Nanobody designs against an HTH domain-containing protein from Haloarchaeobius

Target sequence: MAPTDSHPTDTRTAELWVRSHSPFGAAPERATVLDSLETLEEAGYFDDVAARLWGKRVGLSTMAARTEEGTEILDRVTDFRTWAERNDATIDQFFEKRMMDSQLVNESYLVQELPTLALAEYENGEVVHVAPCIIDGTLQTVEDRVATIEADAEGEIAQRELAPASVR

Starting nanobody, numbered sequentially along the chain: QVQLVEYGGGSVQAGGYLRLSCVASGSLSSDYATGWYRQAPGKERELVASINYDGDAEYADSVKGRFTISRDNAKNTVYLQMNSLKPEDTAVYYCAAINELRNRPDYWGQGTQVTVSS

A model of the two together, with the target as the first chain:
């Protein structure tokens, strides 16, 4: 699809969510995904690429859920579930809710678990794709999705090169 | 923009203790772990302790069991408790904000001297 000239609502953005890890020793393997997304941003396919960290989980009834960061993360997960429902996709096994025990208050509480890597794509501020997901029984990982995006971007660039030259 | 300032350095005898503080001004985003590095004369700067987004602490083998890193988010402060100090711990200690996405330090404090005498 060719971009629409001078249409301010035609924006394409991506968020890459990465689980926190230790800085000791090991280089994170997800750097390749981030590099690919940044290359797509430089090429103009994405108007913005943001990389974000999240933890292993957010307690749903804890103070962490009420912080600015916790609220933002839980709102994102809600948006991702809405996208999945609308598109007959499944993400629940990557975003499980689990009961955990609190040592401090001797009771159980519900947590939202978060994957090690997730990619959300937006058009005009609305979620248009989430990875990882399962669609038609097929797992699409973040890496699988990036490969698809790269192929789509190559097609857009090739279409532009075949178009009549711009007068300028 | 993040600024980091170390406090708590000084001189102690072997077997003693010190507590270092790293105070951040500005907002440290969730993209950053905090690490304590040290550099002895003639040596390369080395990471000795880190605390990541989840609050997980990790240590270099040379300090494990003696040093403890902790964080007080309300004060934007990370602490390094150094117990059972040895002359080999003598160094300038630096606080760093470590970009977890790029696995590299982006911001450094000015450093604080720790001297451990025999």
């Amino acid at each position: 699809m060719a971009p629409t000239d001078s249409h301010p609502t035609d924006t394409r953005t991506a968020e890459l969510w990465v689980r926190s890890h230790s800085p000791f020793g090991a280089a994170p393997e997800r750097a390749t995904v981030l590099d690919s997304l940044e290359t797509l941003e430089e090429a103009g396919y994405f108007d913005d690429v943001a990389a974000r960290l999240w933890g292993k989980r957010v307690g749903l009834s804890t103070m962490a859920a009420r912080t600015e960061e916790g609220t933002e993360i839980l709102d994102r997960v809600t948006d991702f579930r809405t996208w999945a429902e609308r598109n007959d996709a499944t993400i629940d096994q990557f975003f499980e809710k689990r009961m955990m025990d609190s040592q401090l208050v001797n009771e159980s509480y519900l947590v939202q678990e978060l994957p090690t890597l997730a990619l959300a794509e937006y058009e005009n501020g609305e979620v248009v794709h989430v990875a990882p997901c399962i669609i038609d029984g097929t797992l699409q990982t973040v890496e699988d999705r990036v490969a698809t995006i790269e192929a789509d971007a190559e097609g857009e660039i090739a279409q532009r090169e075949l178009a009549p030259a711009s007068v300028r | 923009q993040v600024q980091l300032v170390e406090y708590g350095g000084g001189s102690v005898q072997a077997g003693g203790y010190l507590r270092l503080s790293c105070v951040a001004s500005g907002s440290l985003s969730s993209d950053y772990a905090t690490g304590w590095y040290r550099q002895a004369p003639g040596k390369e700067r080395e990471l000795v302790a880190s605390i990541n987004y989840d609050g997980d602490a990790e240590y270099a083998d040379s300090v494990k069991g003696r040093f403890t890193i902790s964080r007080d988010n309300a004060k934007n402060t990370v602490y390094l408790q150094m117990n059972s100090l040895k002359p080999e711990d003598t160094a300038v200690y630096y606080c760093a904000a470590i970009n977890e996405l790029r696995n590299r330090p982006d911001y450094w404090g000015q450093g604080t001297q720790v001297t451990v005498s025999s």

Every structure and binding outcome here was computed, and none was measured.

Trial 1. The starting nanobody received phenylalanine in place of Tyr32 (CDR1) and glycine in place of Arg102 (CDR3). Tyr32 had only grazed target Leu53, while Arg102 had rested on Leu34 and formed a salt bridge with Glu38, both in a target helix. The variant's affinity was estimated to be far lower than the parent's. It could not be placed reliably on the target. Glycine offers neither charge nor a packing surface, so losing the arginine was the likelier cause, though the replacements were not tested separately.

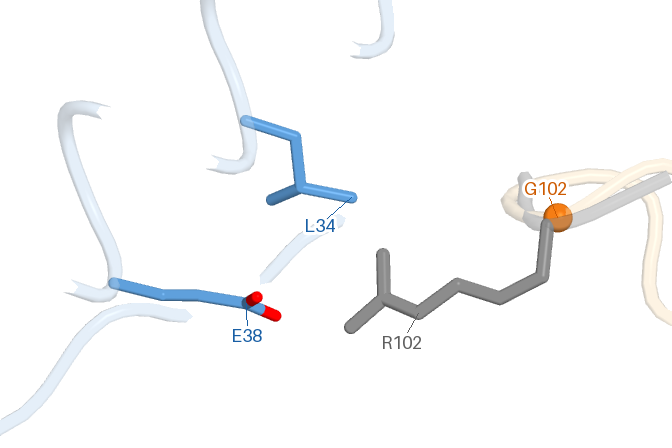
Glycine in place of Arg102 near target Leu34 and Glu38, with the variant laid onto the parent's pose (old side chain gray, new residue orange, target residues blue). The close-ups each come from a single predicted structure, whose polar contacts are dashed; the description keeps to bonds found in a majority of the models.

Trial 2. CDR2 received aspartate in place of Ser50 and isoleucine in place of Asp54. Ser50 had sat against the target's loop residues Pro23 and Phe24, and Asp54 had lain along target Gly55 and Lys56, hydrogen bonding to the lysine's backbone. The prediction was a regression from the parent. The binding mode was uncertain. A charge beside nonpolar rings may have been costly, and isoleucine's side chain cannot hydrogen bond.

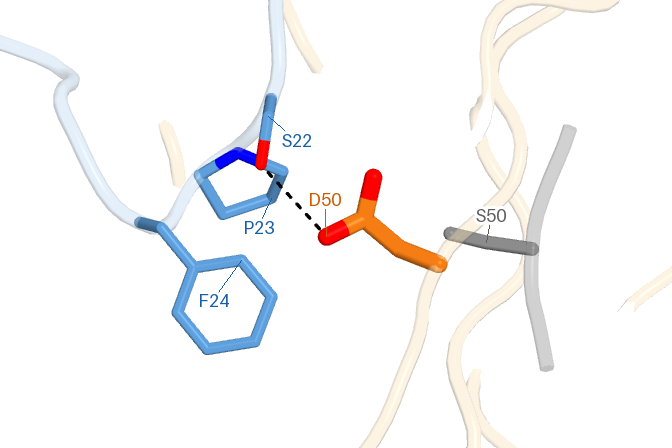
Aspartate in place of Ser50, beside target Ser22, Pro23 and Phe24.

Trial 3. Arginine went in place of both Glu100 and Asn103 in CDR3. Glu100 had hydrogen bonded to target Ser20 and the His21 backbone and touched Leu53, whereas Asn103 had just brushed target His21 and Pro23. With these replacements, the binder was predicted to grip the target much less well. No dependable complex emerged. Arginine's side chain donates hydrogen bonds where glutamate's accepts them, and the added bulk may also have crowded the target loop.

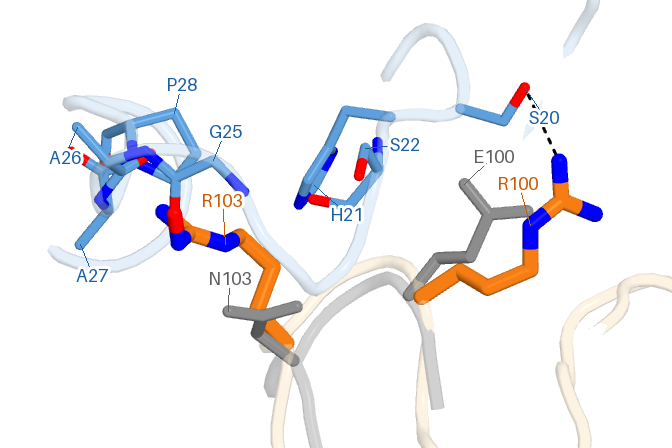
Arginine in place of Glu100 and Asn103, with target Ser20, His21 and neighboring loop residues.

Trial 4. This variant had glycine in place of Asp31 (CDR1) and aspartate in place of Asn103. Asp31 had lightly touched the target strand from Ala51 to Leu53, and Asn103 had been at the fringe of target His21 and Pro23. Its affinity was estimated to be higher than the parent's, and it became the new parent. Asp103 hydrogen bonded to target His21, Gly31 barely reached Leu53, and framework Ala60 came to rest on target Phe24. A carboxylate is a stronger acceptor than an amide of the same size, which may explain the gain, although removing Asp31 could also have helped.

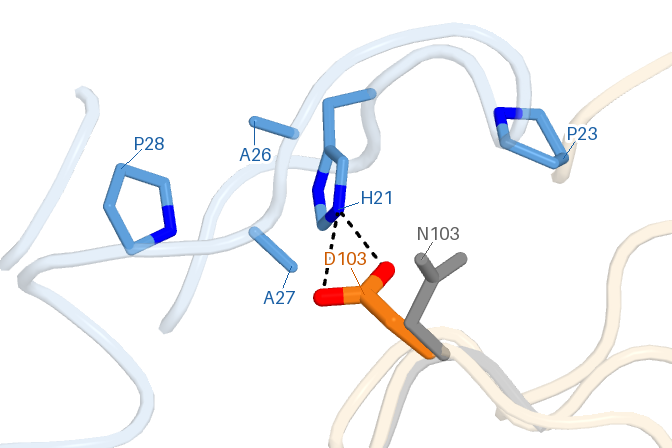
Aspartate in place of Asn103, near target His21, Pro23 and Ala27.

Trial 5. Histidine went in place of Tyr53 (CDR2) and tyrosine in place of Asp103. Tyr53 had lain against target Ser20, Trp54 and Gly55, hydrogen bonding to Glu69 and, through its backbone, to Ser20. Asp103 had bonded to target His21. The modelled result was a large regression from the parent. The binder's position was left unresolved. Histidine has less reach and nonpolar surface than tyrosine, and the large ring at 103 may have fitted poorly where a compact acceptor had been.

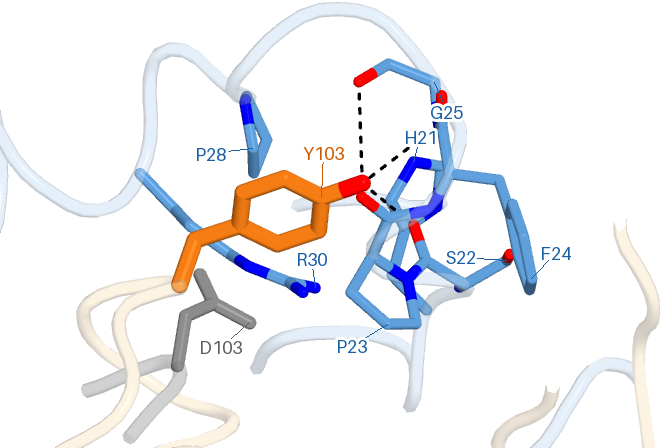
Tyrosine in place of Asp103, near target His21, Pro23 and Arg30.

Trial 6. CDR2 received aspartate in place of Asn52 and phenylalanine in place of Tyr53. Both old residues had hydrogen bonded to target Ser20, and Tyr53 had also reached Trp54, Gly55 and Glu69. The binder was expected to grip the target far worse. It had no trustworthy placement. Both replacements preserved shape but removed a hydrogen bond donor, the amide nitrogen or the phenolic hydroxyl, suggesting that shape alone was not enough at one or both positions.

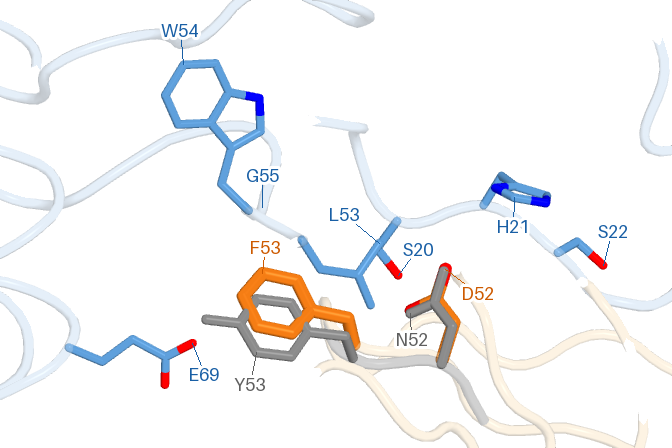
Aspartate in place of Asn52 and phenylalanine in place of Tyr53, laid onto the parent's pose near target Ser20, Trp54 and Glu69.

Trial 7. Threonine went in place of Glu100 and glycine in place of Asp103. Glu100 had engaged target Ser20, Leu53 and the His21 backbone, and Asp103 had also bonded to His21. Estimated affinity fell far below the parent's. The complex could not be modelled with confidence. Removing these carboxylates together probably cost CDR3 its hold on the target loop.

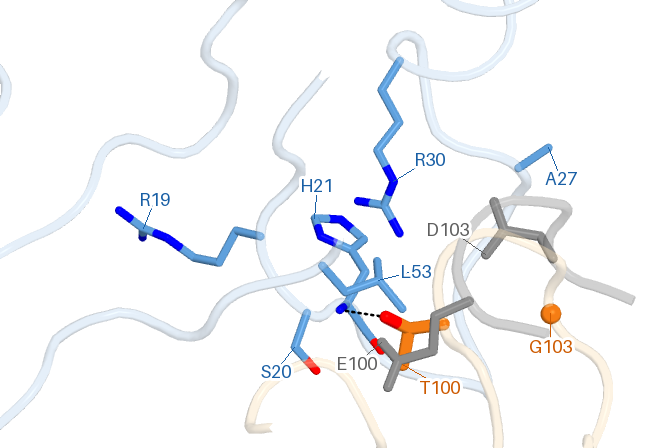
Threonine in place of Glu100 and glycine in place of Asp103, near target Ser20, His21 and Arg30.

Trial 8. The variant carried threonine in place of Asn52 and serine in place of Glu100. Each old residue had hydrogen bonded to target Ser20, and Glu100 had also met the His21 backbone and Leu53. The prediction was a steep regression from the parent. Again no reliable pose was found. Short hydroxyl side chains can hydrogen bond, but these may have lacked the reach or geometry of the originals.

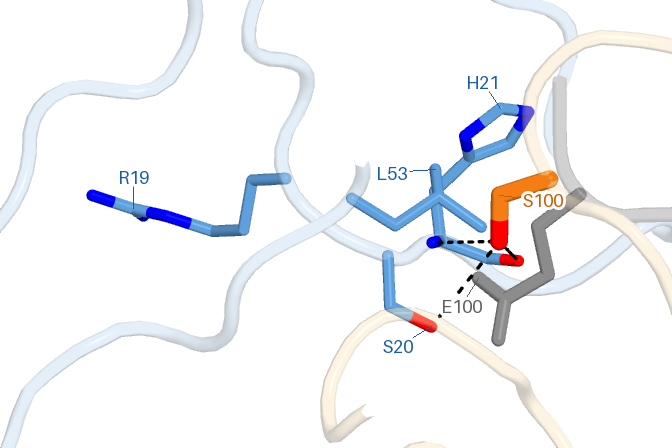
Serine in place of Glu100, near target Ser20, His21 and Leu53.

Trial 9. CDR2 received aspartate in place of Glu58 and phenylalanine in place of Tyr59. Glu58 had hydrogen bonded to target Ser22 and leaned on Phe24, which Tyr59 had only skimmed. The binder was predicted to grip the target better, and both replacements were carried forward. The new residues made the same contacts as the old. Elsewhere, Asp103 gained a salt bridge with target Arg30, and backbone hydrogen bonds joined binder Asp54 to target Ser20 and binder Glu100 to target His21. The local contacts did not explain the gain, though the binder may have settled more closely onto the loop.

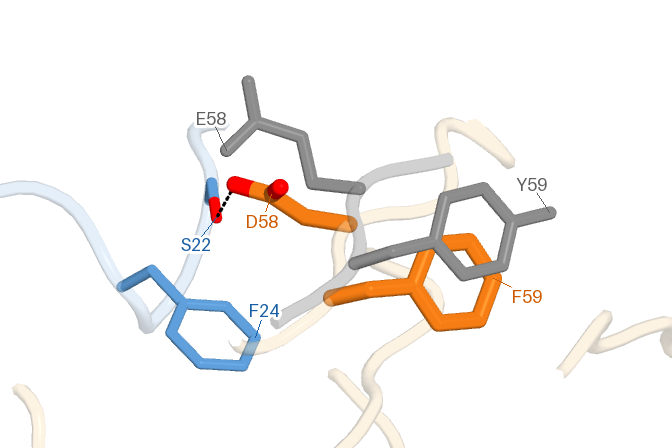
Aspartate in place of Glu58 and phenylalanine in place of Tyr59, beside target Ser22 and Phe24.

Trial 10. Lysine went in place of Tyr53 and tyrosine in place of Asp103. In this parent, Tyr53 had touched target Ser20 and Leu53 and bonded to Glu69, while Asp103 had engaged target His21 and Arg30. The variant's affinity was estimated to be much lower than the parent's. Lys53 formed a salt bridge with target Glu69, and Tyr103 lay on His21 and Pro23 and hydrogen bonded to Arg30. However, binder Asn52 lost its hold on target His21, and Asp54 its backbone bond to Ser20. The new contacts apparently did not make up for a looser fit around the loop.

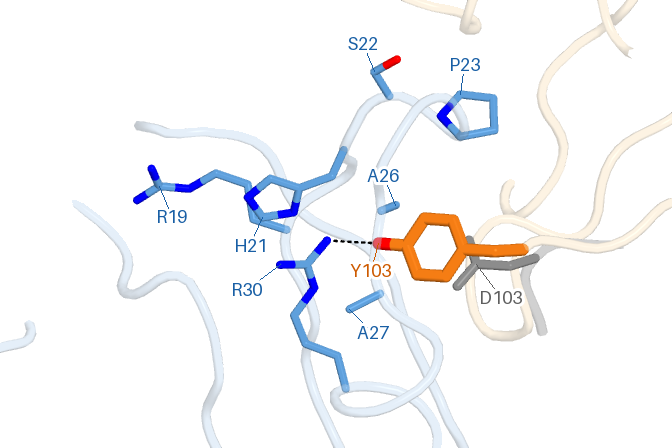
Tyrosine in place of Asp103, among target His21, Pro23 and Arg30.

Trial 11. Asparagine went in place of Gly31 and phenylalanine in place of Leu101 (CDR3). Gly31 had scarcely touched target Leu53, and Leu101 had sat on the strand residues Val18, Ala51 and Leu53. The modelled result was an improvement on the parent, and this variant took over as parent. Phe101 covered the same patch and extended to target Leu34 and Arg52, while Asn31 settled against Leu53. Asp103 exchanged its Arg30 salt bridge for a bond to the target's Ala27 backbone, and the backbone bonds gained in trial 9 disappeared. Fuller coverage of this largely hydrophobic surface, from either replacement or both, probably outweighed those losses.

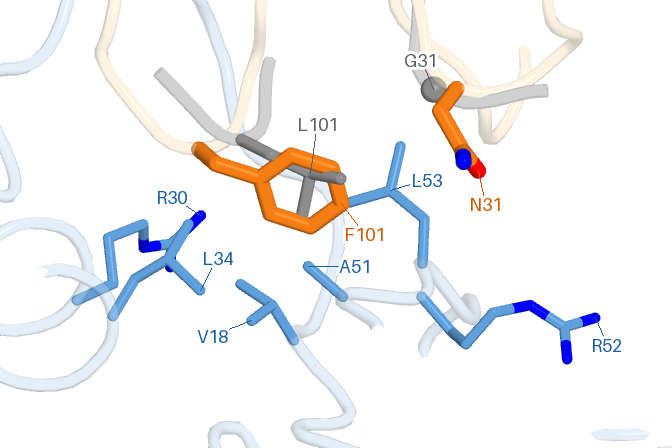
Phenylalanine in place of Leu101 and asparagine in place of Gly31, with target Val18, Leu34, Ala51, Arg52 and Leu53.

Trial 12. This variant had lysine in place of Tyr53 and tyrosine in place of Phe101. Tyr53 had contacted target Ser20, Leu53 and Trp54, and Phe101 had spanned target Val18, Leu34 and Ala51 to Leu53. The binder was expected to grip the target less well. Lys53 barely reached target Glu69. Tyr101 bonded to the target's Ala51 backbone but left Val18 and Leu34, while binder Asn52 and Ile98 lost contact with target His21 and Pro23, respectively. The hydroxyl may have drawn the ring off the hydrophobic patch, and lysine did not reproduce the packing of Tyr53.

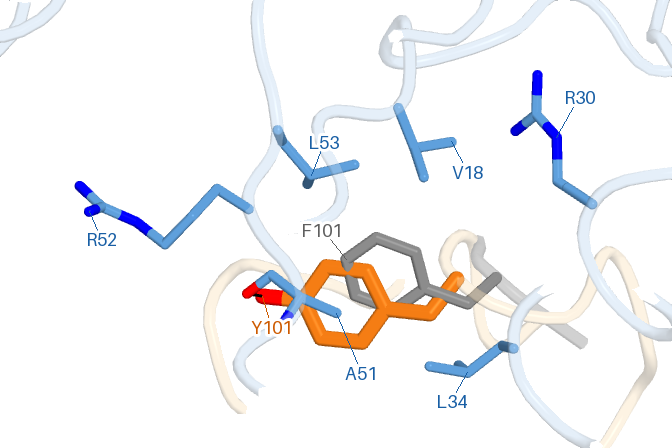
Tyrosine in place of Phe101, with target Val18, Leu34, Ala51 and Leu53.

Trial 13. Tyrosine went in place of both Ser30 (CDR1) and Arg102. Ser30 had grazed target Glu69, and Arg102 had lain on target Leu34 with salt bridges to Asp35 and Glu38. Estimated affinity was far lower than the parent's. Tyr30 hydrogen bonded to target Arg52, and Tyr102 lay along Ala31, Leu34 and Asp35, bonding to Asp35 and Glu38. Together with trial 1, this suggested that the acidic helix face favored a positive charge over neutral contacts, although Tyr30 may have shared the blame.

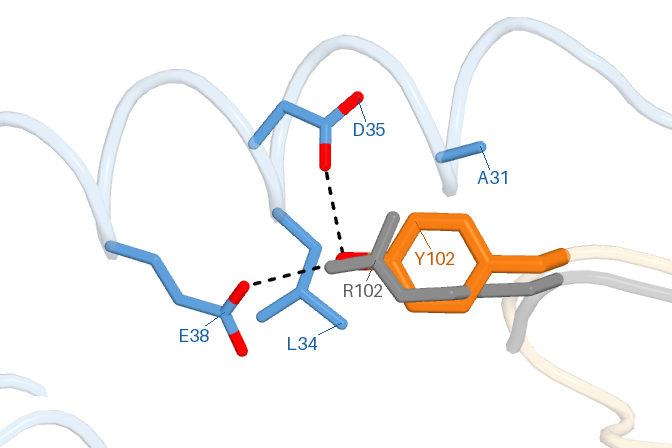
Tyrosine in place of Arg102, against target Ala31, Leu34, Asp35 and Glu38.

Trial 14. Lysine went in place of Asp58 and leucine in place of Phe101. Asp58 had bonded to target Ser22 and touched Phe24, and Phe101 had covered the patch between the target's strands and Leu34. The prediction was a large regression from the parent. Lys58 still touched target Ser22 and Phe24 but made no hydrogen bond, and Leu101 reached only Val18, Ala51 and Leu53. Binder Asn52 lost its bond to the His21 backbone, Tyr53 left target Leu53, and Ala60 left Phe24. Since earlier parents had tolerated Leu101, the charge reversal at 58 probably contributed.

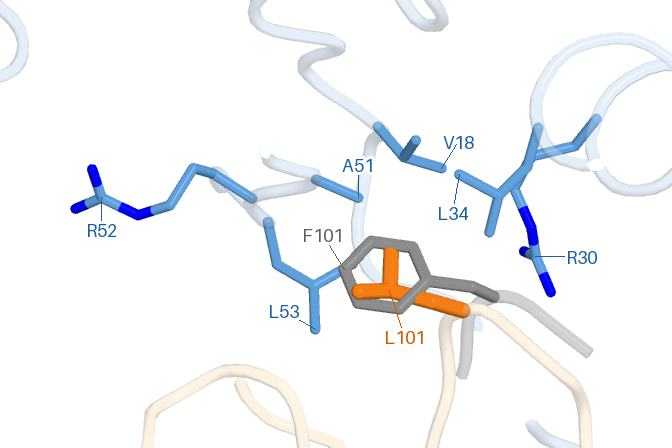
Leucine in place of Phe101, with target Val18, Leu34, Ala51 and Leu53.

Trial 15. CDR2 received tyrosine in place of Asn52 and isoleucine in place of Tyr53. Asn52 had hydrogen bonded to target Ser20 and the His21 backbone, and Tyr53 had contacted Ser20, Leu53 and Trp54. The binder was predicted to grip the target much worse. It adopted a different pose, with Tyr52 against target Lys56 and Ile53 against target Met100 and Leu104. The bulky ring at 52 and branched side chain at 53 probably could not maintain the original fit around Ser20.

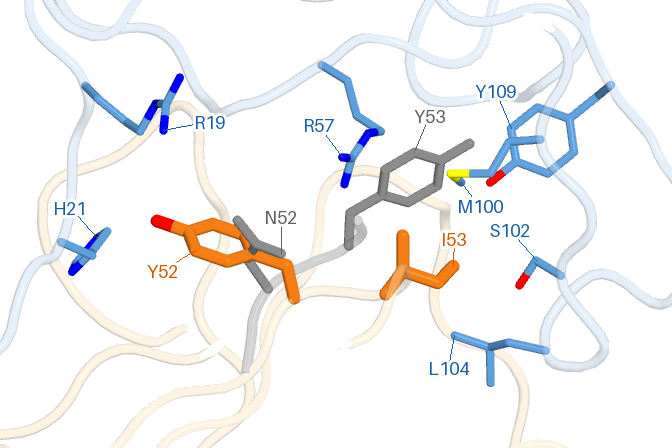
Tyrosine in place of Asn52 and isoleucine in place of Tyr53, with the parent laid onto the new pose near target His21, Met100 and Leu104.

The best design overall was that of trial 11, which differed from the start by Asn31, Asp58, Phe59, Phe101 and Asp103. It was predicted to bind far better than the starting nanobody, with a confidently modelled interface.

Final sequence: QVQLVEYGGGSVQAGGYLRLSCVASGSLSSNYATGWYRQAPGKERELVASINYDGDADFADSVKGRFTISRDNAKNTVYLQMNSLKPEDTAVYYCAAINEFRDRPDYWGQGTQVTVSS

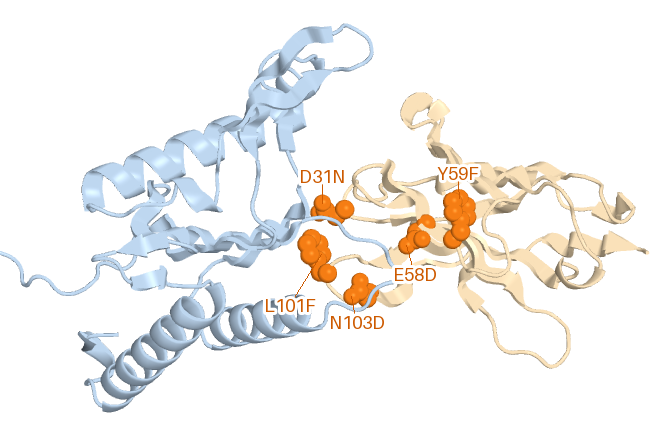
The whole final complex, with the target pale blue, the binder pale orange and side chains that differ from the start as orange spheres.

Replacements were always paired, so preferences at single positions remain inferences. The predictions favored precise hydrogen bonding to the target loop from Ser20 to Ser22, supplied by the binder's Asn52, Glu100, Asp103, the Tyr53 backbone and an acidic residue at 58. Target Pro23 and Phe24 were covered by uncharged side chains, among them Leu47, Ser50, Ala60 and Ile98. The predictions also favored tyrosine at binder position 53 against target Leu53 and Trp54, a large nonpolar ring at 101 over target Val18, Leu34, Ala51 and Leu53, and arginine at 102 facing target Asp35 and Glu38. Binder position 31 accepted glycine or asparagine, and 59 accepted phenylalanine. The predictions disfavored variants that replaced Asn52, Tyr53, Glu100 or Arg102, or that introduced a charge at 50, isoleucine at 54, lysine at 58, a hydroxyl on the ring at 101, or a bulky residue or glycine at 103.